# Fitting a nanobody to a bleomycin resistance protein

How does a binder grip a surface where greasy patches sit beside charged groups? This site on a bleomycin resistance protein from Rhizobiaceae mixes leucines and prolines with glutamates and an arginine. A nanobody has to cover the former while leaving the latter either a polar partner or access to water.

Target sequence: MNAQQPVAKTILNAVPILPSLNLSETRNFYVDTLGFEDVGFDGLDYLVVRRGGMELHFWLSDDPLQCQNSSVFFRAEAPTEIYRDFCDRGIEAIRPSDNSGECGGTVRFHIRDPHGNLLMFGGTVSATLAH

Starting nanobody: QWQLVESGGGLVQAGGSLRLSCTASGFNGTIYTMGWYRQTAGNEREWVALILSSGSTFYADSVKGRFTISRDNAKNTVYLQMNSLKPEDTAVYYCTAIAQTPRHRVDFYWGQGTPVTVSS

Predicted starting complex, target first:
């Protein structure tokens, strides 16, 4: 007898699919600069990169506004460590906000890729609104 | 501290040509992408052209065949050759770049704008 699972528990994660104006330039940035791995997707005009818990797909676009207006938010246990890793690779992210209000010490930062896609990083959601 | 400096704007008759230039002055780093946007009075900025570090070019439909974007990576300079100009090309033209300097983020950077007026 097979255990039945709710449909929501069969979904593992959501994977962002972002536009790229040139897949080779995108590959070079994510692999060579940000330390992602190109996982060898052989489809036309498509790229898949992965690093740890991050996975991104890219499709070839001819519209720079699609890149400029696209973003992804990565929720991380230790966004400060990711920030330091990117700095060590020679990329300084958009400086994290120093707003320490009710959340206290939560770090967020951003980078843009060469075509304008916005990658945001932040910590876990605080329960501050429980008051 | 570095900046994008535009030049080449001005007044031209319809059917004429202008060449815009934009240089990343004081720049020490990597420029990935450069391009041009424009803004007419009372409207949002609209994209005009983009050129990647590889030399690949992209154009808005309204300027295809009339405008040519190019770049000189050694001089950190982008050019916009505007031919067959029309009165509707009248706008302030803004240079943009996606760039990184040591210890600075990869982000969009913008020039101050250079006005172009095309008279009928």
């Amino acid at each position: 007898m097979n255990a039945q699972q709710p449909v929501a528990k069969t979904i593992l994660n959501a994977v962002p699919i972002l536009p790229s104006l040139n897949l080779s330039e995108t590959r070079n940035f994510y692999v060579d600069t940000l330390g992602f791995e190109d996982v060898g997707f052989d489809g036309l005009d498509y790229l898949v990169v992965r690093r740890g818990g991050m996975e991104l797909h890219f499709w070839l676009s001819d519209d720079p506004l699609q890149c400029q207006n696209s973003s992804v938010f990565f929720r991380a246990e230790a966004p400060t460590e990711i920030y330091r890793d990117f700095c060590d690779r020679g990329i300084e992210a958009i400086r994290p906000s120093d707003n320490s209000g009710e959340c206290g010490g939560t770090v967020r930062f951003h980078i843009r890729d060469p075509h304008g896609n916005l990658l945001m990083f932040g910590g876990t959601v605080s329960a501050t609104l429980a008051h | 501290q570095w900046q994008l400096v535009e030049s080449g704007g001005g007044l031209v008759q319809a059917g004429g040509s202008l060449r815009l230039s934009c240089t990343a002055s004081g720049f020490n780093g990597t420029i990935y992408t450069m391009g041009w946007y424009r803004q007419t009075a009372g409207n949002e900025r609209e994209w005009v052209a983009l050129i990647l570090s590889s030399g690949s070019t992209f154009y808005a439909d309204s300027v295809k065949g009339r405008f040519t974007i190019s770049r000189d990576n050694a001089k950190n300079t982008v050019y916009l050759q505007m031919n067959s100009l029309k009165p509707e090309d009248t706008a302030v033209y803004y240079c943009t770049a996606i760039a990184q300097t040591p210890r600075h983020r990869v982000d969009f950077y913008w020039g101050q704008g250079t006005p172009v007026t095309v008279s009928s």

Every structure and outcome here is computed, and nothing has been measured. Each mutant is compared with the reference, meaning the best design so far. Mutations are always in the nanobody, and numbering runs sequentially along each chain rather than following an antibody scheme.

1. What does S54→Y do in CDR2, where both the serine's backbone and its hydroxyl hydrogen-bond to target E25? Result: the mutant scores below the reference. It cannot be placed reliably on the target, perhaps because tyrosine holds its hydroxyl too far out to replace serine's.

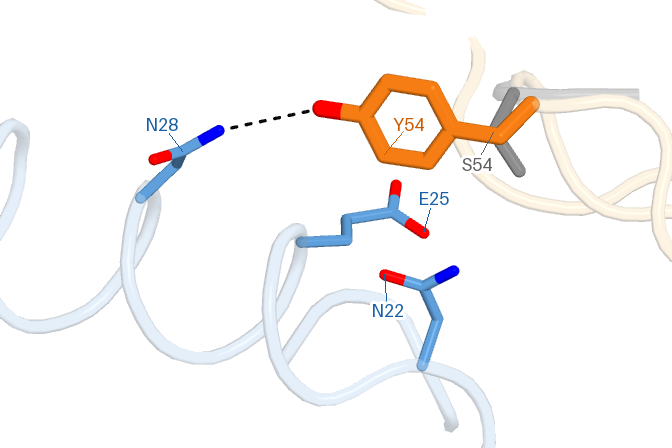
S54→Y beside target N22, E25 and N28, with the old side chain gray, the new one orange and target residues blue. In every panel, a dashed line is a polar contact in that particular model; the text counts only contacts that most of the models share.

2. In CDR3, D107 forms a salt bridge with target R112. How does D107→S fare? Result: it is predicted to be deleterious. No dependable binding geometry emerges, and the likely cost is the missing negative charge opposite the arginine.

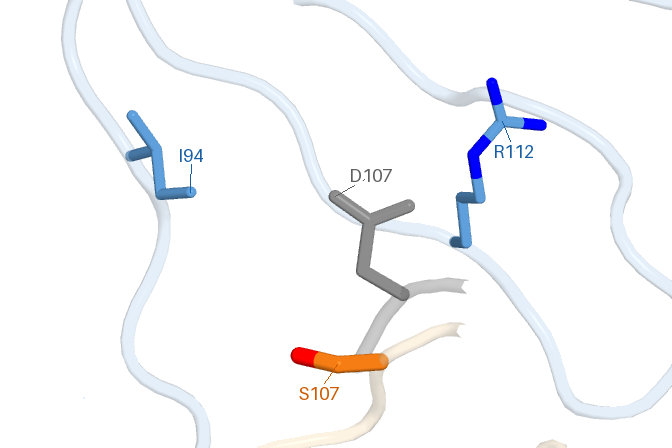
D107→S with target I94 and R112.

3. What about F58→Y + R103→H + F108→S? F58 in CDR2 rests against target L21, D62 and P64. In CDR3, R103 has no steady partner, and F108 covers target Q68, R112 and G116. Result: the mutant scores far below the reference. Its placement is uncertain; altering two aromatic contacts may be responsible, but the effects cannot be separated.

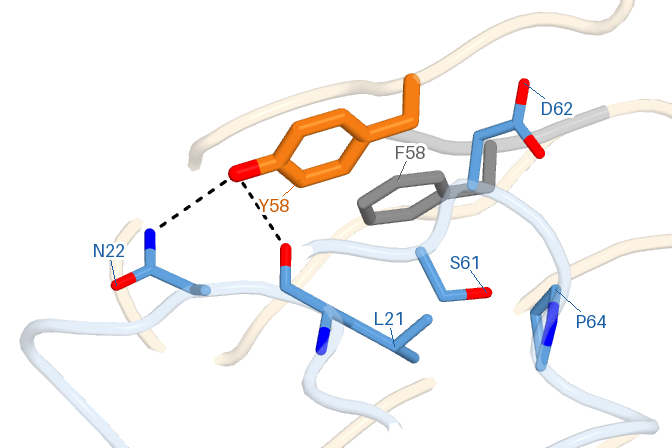
F58→Y with target L21, N22, S61, D62 and P64.

4. What happens when F108→Q swaps the ring lying against target Q68, R112 and G116 for an amide? Result: the modelled interface improves, and this becomes the reference. Q108 only grazes target Q68 and R112, while binder V106 gains contact with target F29. The loop may settle differently, though these contacts do not clearly explain the gain.

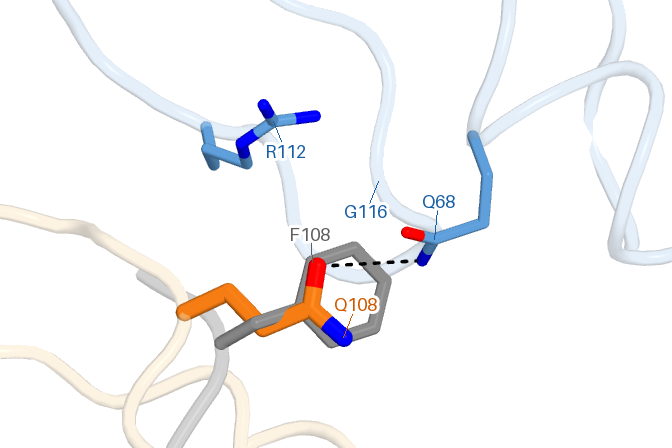
F108→Q with target Q68, R112 and G116.

5. T33 in CDR1 hydrogen-bonds to the backbone of target P114. What follows from T33→S? Result: the mutation is predicted to be strongly deleterious, leaving no reliable model of the complex. Serine keeps the hydroxyl, so threonine's methyl group may help orient it or support the loop.

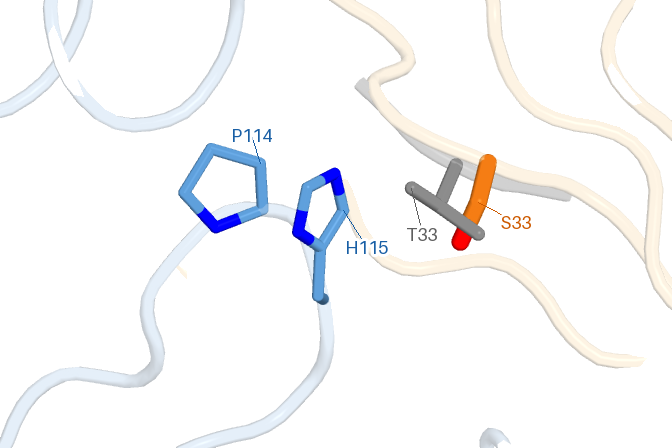
T33→S with target P114 and H115.

6. How does I98→F play out in CDR3, where isoleucine sits against target P114 and H115? Result: the mutant scores far below the reference. Its contacts cannot be assigned with confidence, but a rigid ring may be too bulky here.

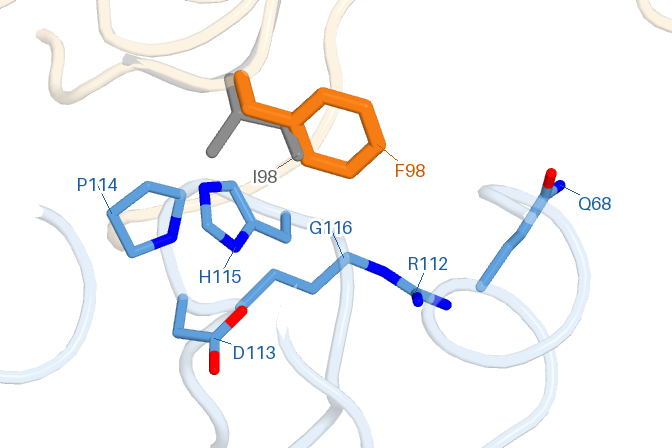
I98→F with target Q68 and R112 through G116.

7. Within CDR3, I98 meets target P114 and H115, R103 now leans on target I94, and H104 brushes target G90, I91 and E92. What does I98→L + R103→S + H104→G do? Result: the combination is predicted to be strongly deleterious. The nanobody has no well-defined placement, and no single mutation can be blamed.

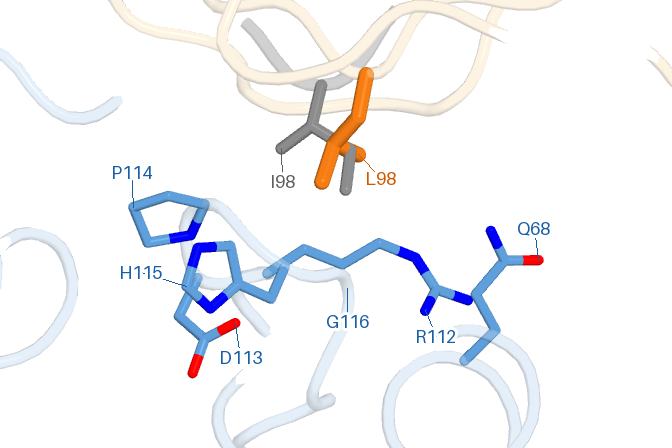
I98→L with target Q68 and R112 through G116.

8. L52 in CDR2 contacts target L21 and E25. Does moving its branch point with L52→I matter? Result: the mutant scores above the reference and replaces it. I52 keeps both contacts and adds target H115, suggesting a better fit in shape. Elsewhere, binder R105 gains contact with target A93, and binder D107 loses a hydrogen bond to target H110.

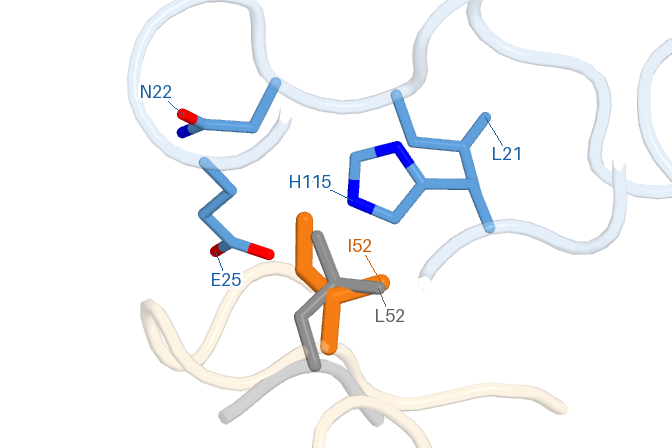
L52→I with target L21, N22, E25 and H115.

9. What does F58→L do where the ring spans target L21, D62 and P64? Result: it scores far below the reference, without a trustworthy bound arrangement. Leucine is also hydrophobic, so the ring's breadth and flatness probably matter.

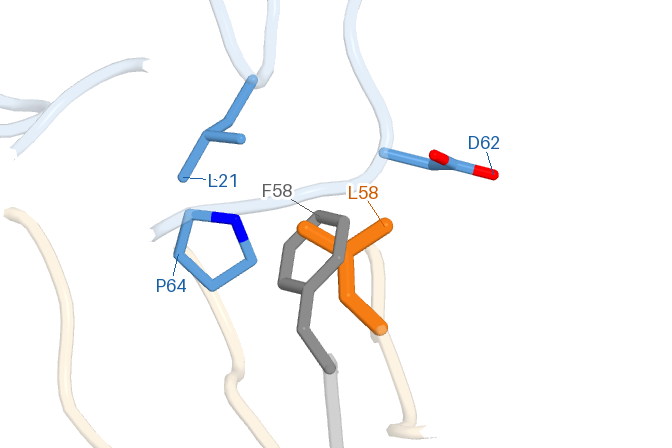
F58→L with target L21, D62 and P64.

10. How does Y32→M + I98→T + R105→T fare? Y32 in CDR1 touches target F29 and P114, and I98 touches target P114 and H115. R105 in CDR3 lies along target A93, I94 and H110, hydrogen-bonds to the last, and pairs backbones with target E92. Result: the trio is predicted to be strongly deleterious. The complex becomes uncertain, plausibly through lost packing at any of these positions.

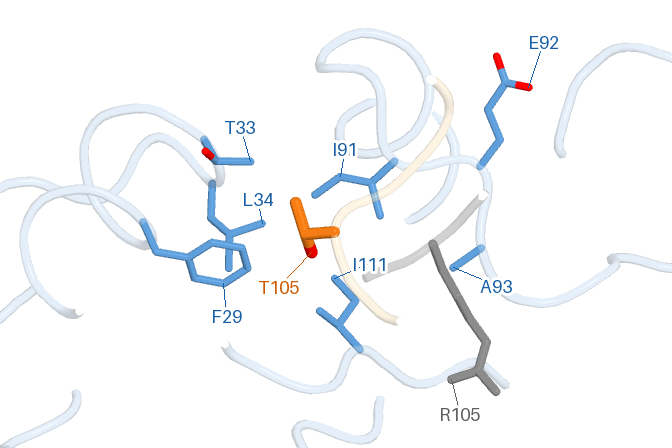
R105→T, with the mutant laid onto the earlier design's pose, near target residues including F29, I91, E92 and A93.

11. What comes of I98→L + H104→G + Q108→F? In the reference, I98 contacts target P114 and H115, H104 skims target G90, I91 and E92, and Q108 hydrogen-bonds to target Q68. Result: the modelled interface improves greatly, and all three mutations carry forward. L98 keeps the same partners, G104 forms a backbone-to-backbone hydrogen bond with target E92, and F108 again covers target Q68, R112 and G116. Binder R105 gains a salt bridge to target E92, and binder V106 meets target R112. Binder Y32, T33 and I52 lose their links to target F29, P114 and E25, respectively. Glycine may let the loop approach more closely, but credit cannot be divided. Mutant 7 also carries L98 and G104, so their value seems to depend on the surrounding sequence.

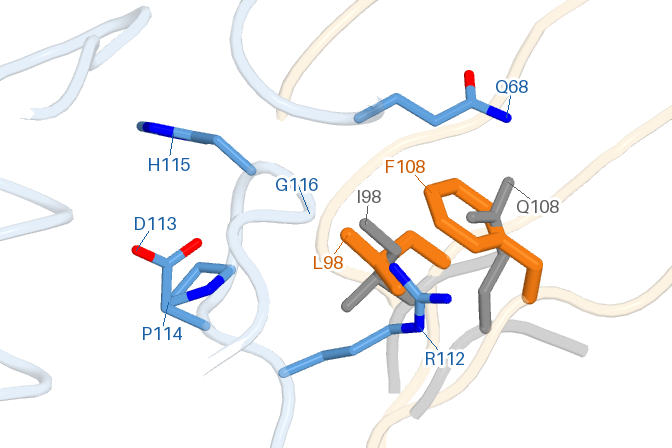
I98→L + Q108→F with target Q68 and R112 through G116.

12. G104 bonds to the backbone of target E92. What if G104→N gives it a side chain? Result: the modelled interface deteriorates sharply. N104 has no lasting contact, and binder R103 and R105 both lose their salt bridges to target E92. This loop arrangement probably needs glycine's small size or backbone freedom.

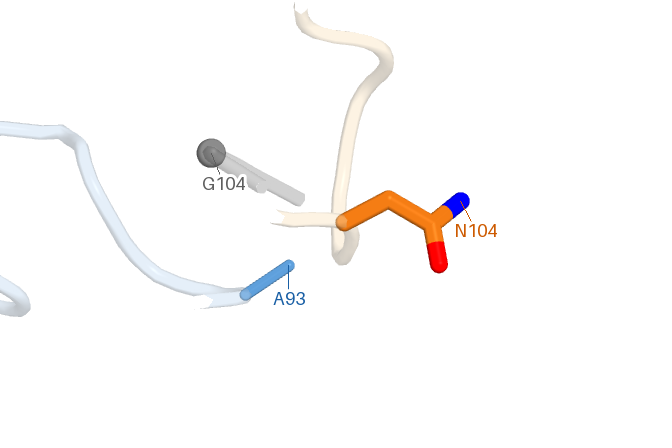
G104→N near target A93, with the old binder laid onto the new pose.

13. Y32 now rests on target P114 alone. How does Y32→V do? Result: the mutant scores far below the reference. V32 still touches that proline, so the partners alone do not explain the drop; a ring may simply cover it better.

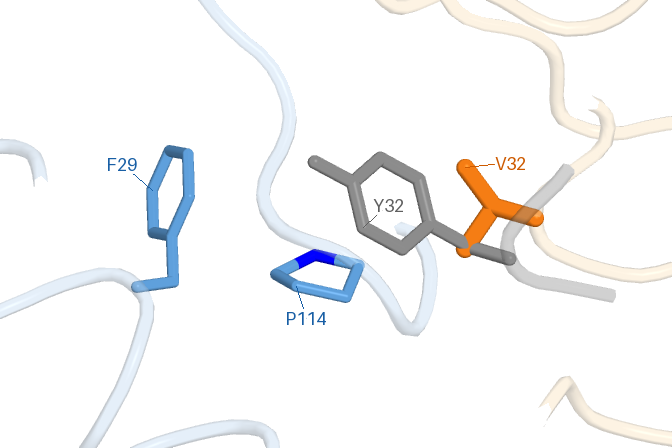
Y32→V with target F29 and P114.

14. And Y32→R, which puts a long, charged side chain at the same contact with target P114? Result: it is predicted to be strongly deleterious. R32 makes only glancing contact with the proline, and binder Q100 loses its hydrogen bond to the backbone of target G90. Together with valine, this suggests that neither length nor hydrophobicity alone replaces tyrosine.

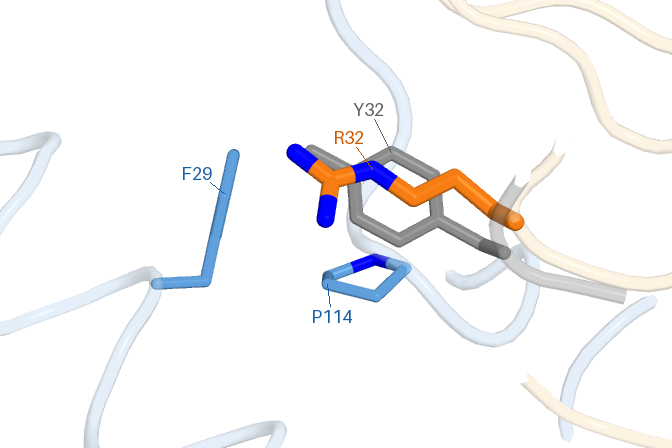
Y32→R with target F29 and P114.

15. What does L50→I + S54→K + R103→S change? L50 in CDR2 touches target P64, S54 hydrogen-bonds to target E25, and R103 forms a salt bridge with target E92. Result: the modelled interface deteriorates greatly. Each position keeps its partner, but K54 trades the side-chain hydrogen bond for packing, and S103 offers a hydrogen bond in place of the salt bridge. Either polar loss could contribute.

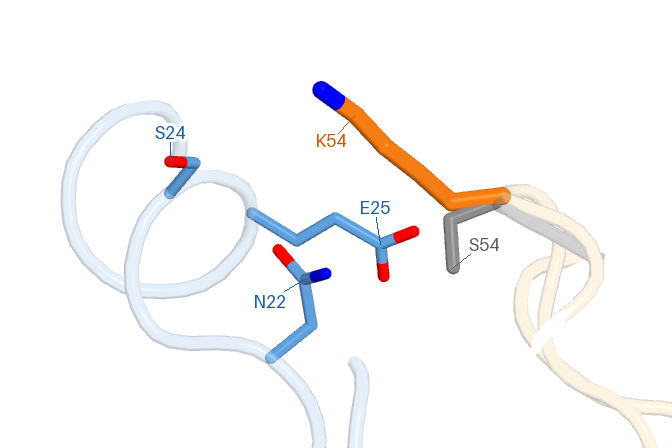
S54→K with target N22, S24 and E25.

16. F58 covers target L21, D62 and P64, L98 meets target P114 and H115, and R103 pairs with target E92. How does F58→V + L98→F + R103→K compare? Result: it scores far below the reference, with no credible placement. The causes are not isolated, although shrinking residue 58 and putting a ring at 98 echo mutants 9 and 6.

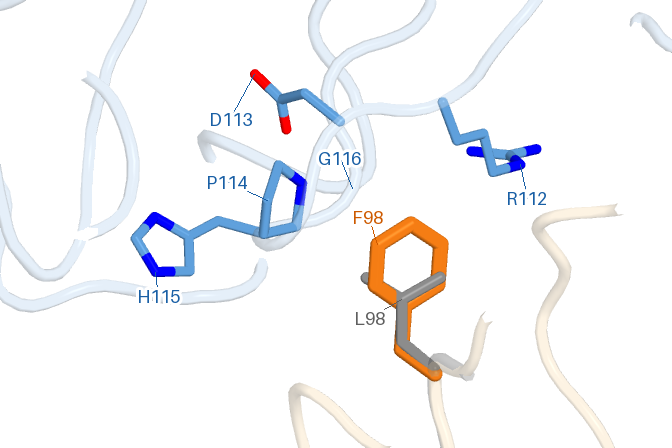
L98→F, with the mutant laid onto the earlier design's pose, beside target R112 through G116.

17. I52 now lies against target L21. What happens with I52→S? Result: the mutation is predicted to be deleterious. S52 hydrogen-bonds to target E25, and binder S54 gains a bond to target N22. These bonds must compete with water and apparently do not repay the lost hydrophobic contact.

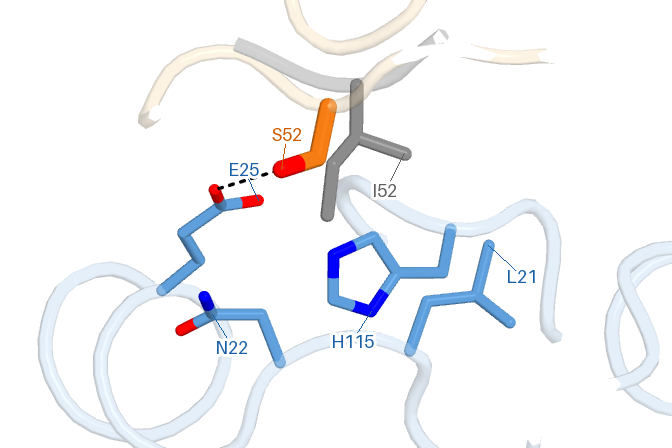
I52→S with target L21, N22, E25 and H115.

The best design overall is mutant 11, which scores far above the start and has a confidently predicted interface. It differs from the start by L52→I + I98→L + H104→G, since position 108 returns to phenylalanine.

Final nanobody: QWQLVESGGGLVQAGGSLRLSCTASGFNGTIYTMGWYRQTAGNEREWVALIISSGSTFYADSVKGRFTISRDNAKNTVYLQMNSLKPEDTAVYYCTALAQTPRGRVDFYWGQGTPVTVSS

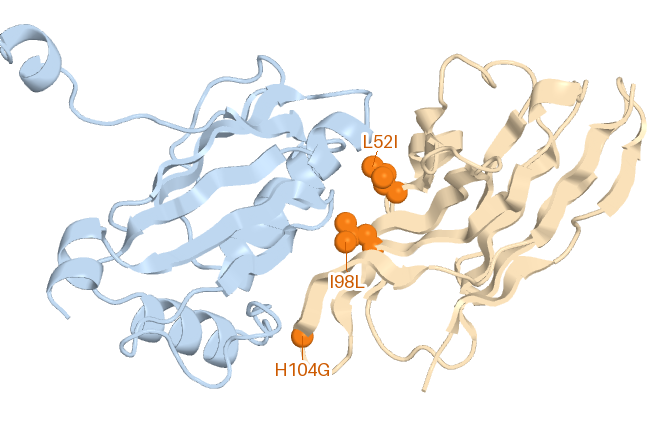
The whole final complex, with the target pale blue, the binder pale orange and side chains that differ from the start as orange spheres.

The predictions favor closely fitted hydrophobic side chains over this target's leucines and prolines: binder F58 across target L21 and P64, binder I52 on target L21, and binder Y32 with an aliphatic residue at 98 around target P114. Binder W47 and L50 also contact target P64, and binder Y37 bonds to target Q68, though none is tested alone. Position 108 is less settled, since glutamine wins in isolation but phenylalanine appears in the best design.

At the charged groups, the models favor binder S54 for target E25, binder D107 for target R112, and a glycine at 104, flanked by R103 and R105, for target E92. The arginines are only ever changed alongside other residues, so their individual roles remain an inference. The predictions argue against adding bulk at binder positions 54, 98 or 104, removing the rings at 32 or 58, trimming T33 or D107 to serine, and trading hydrophobic contact at 52 for extra hydrogen bonds.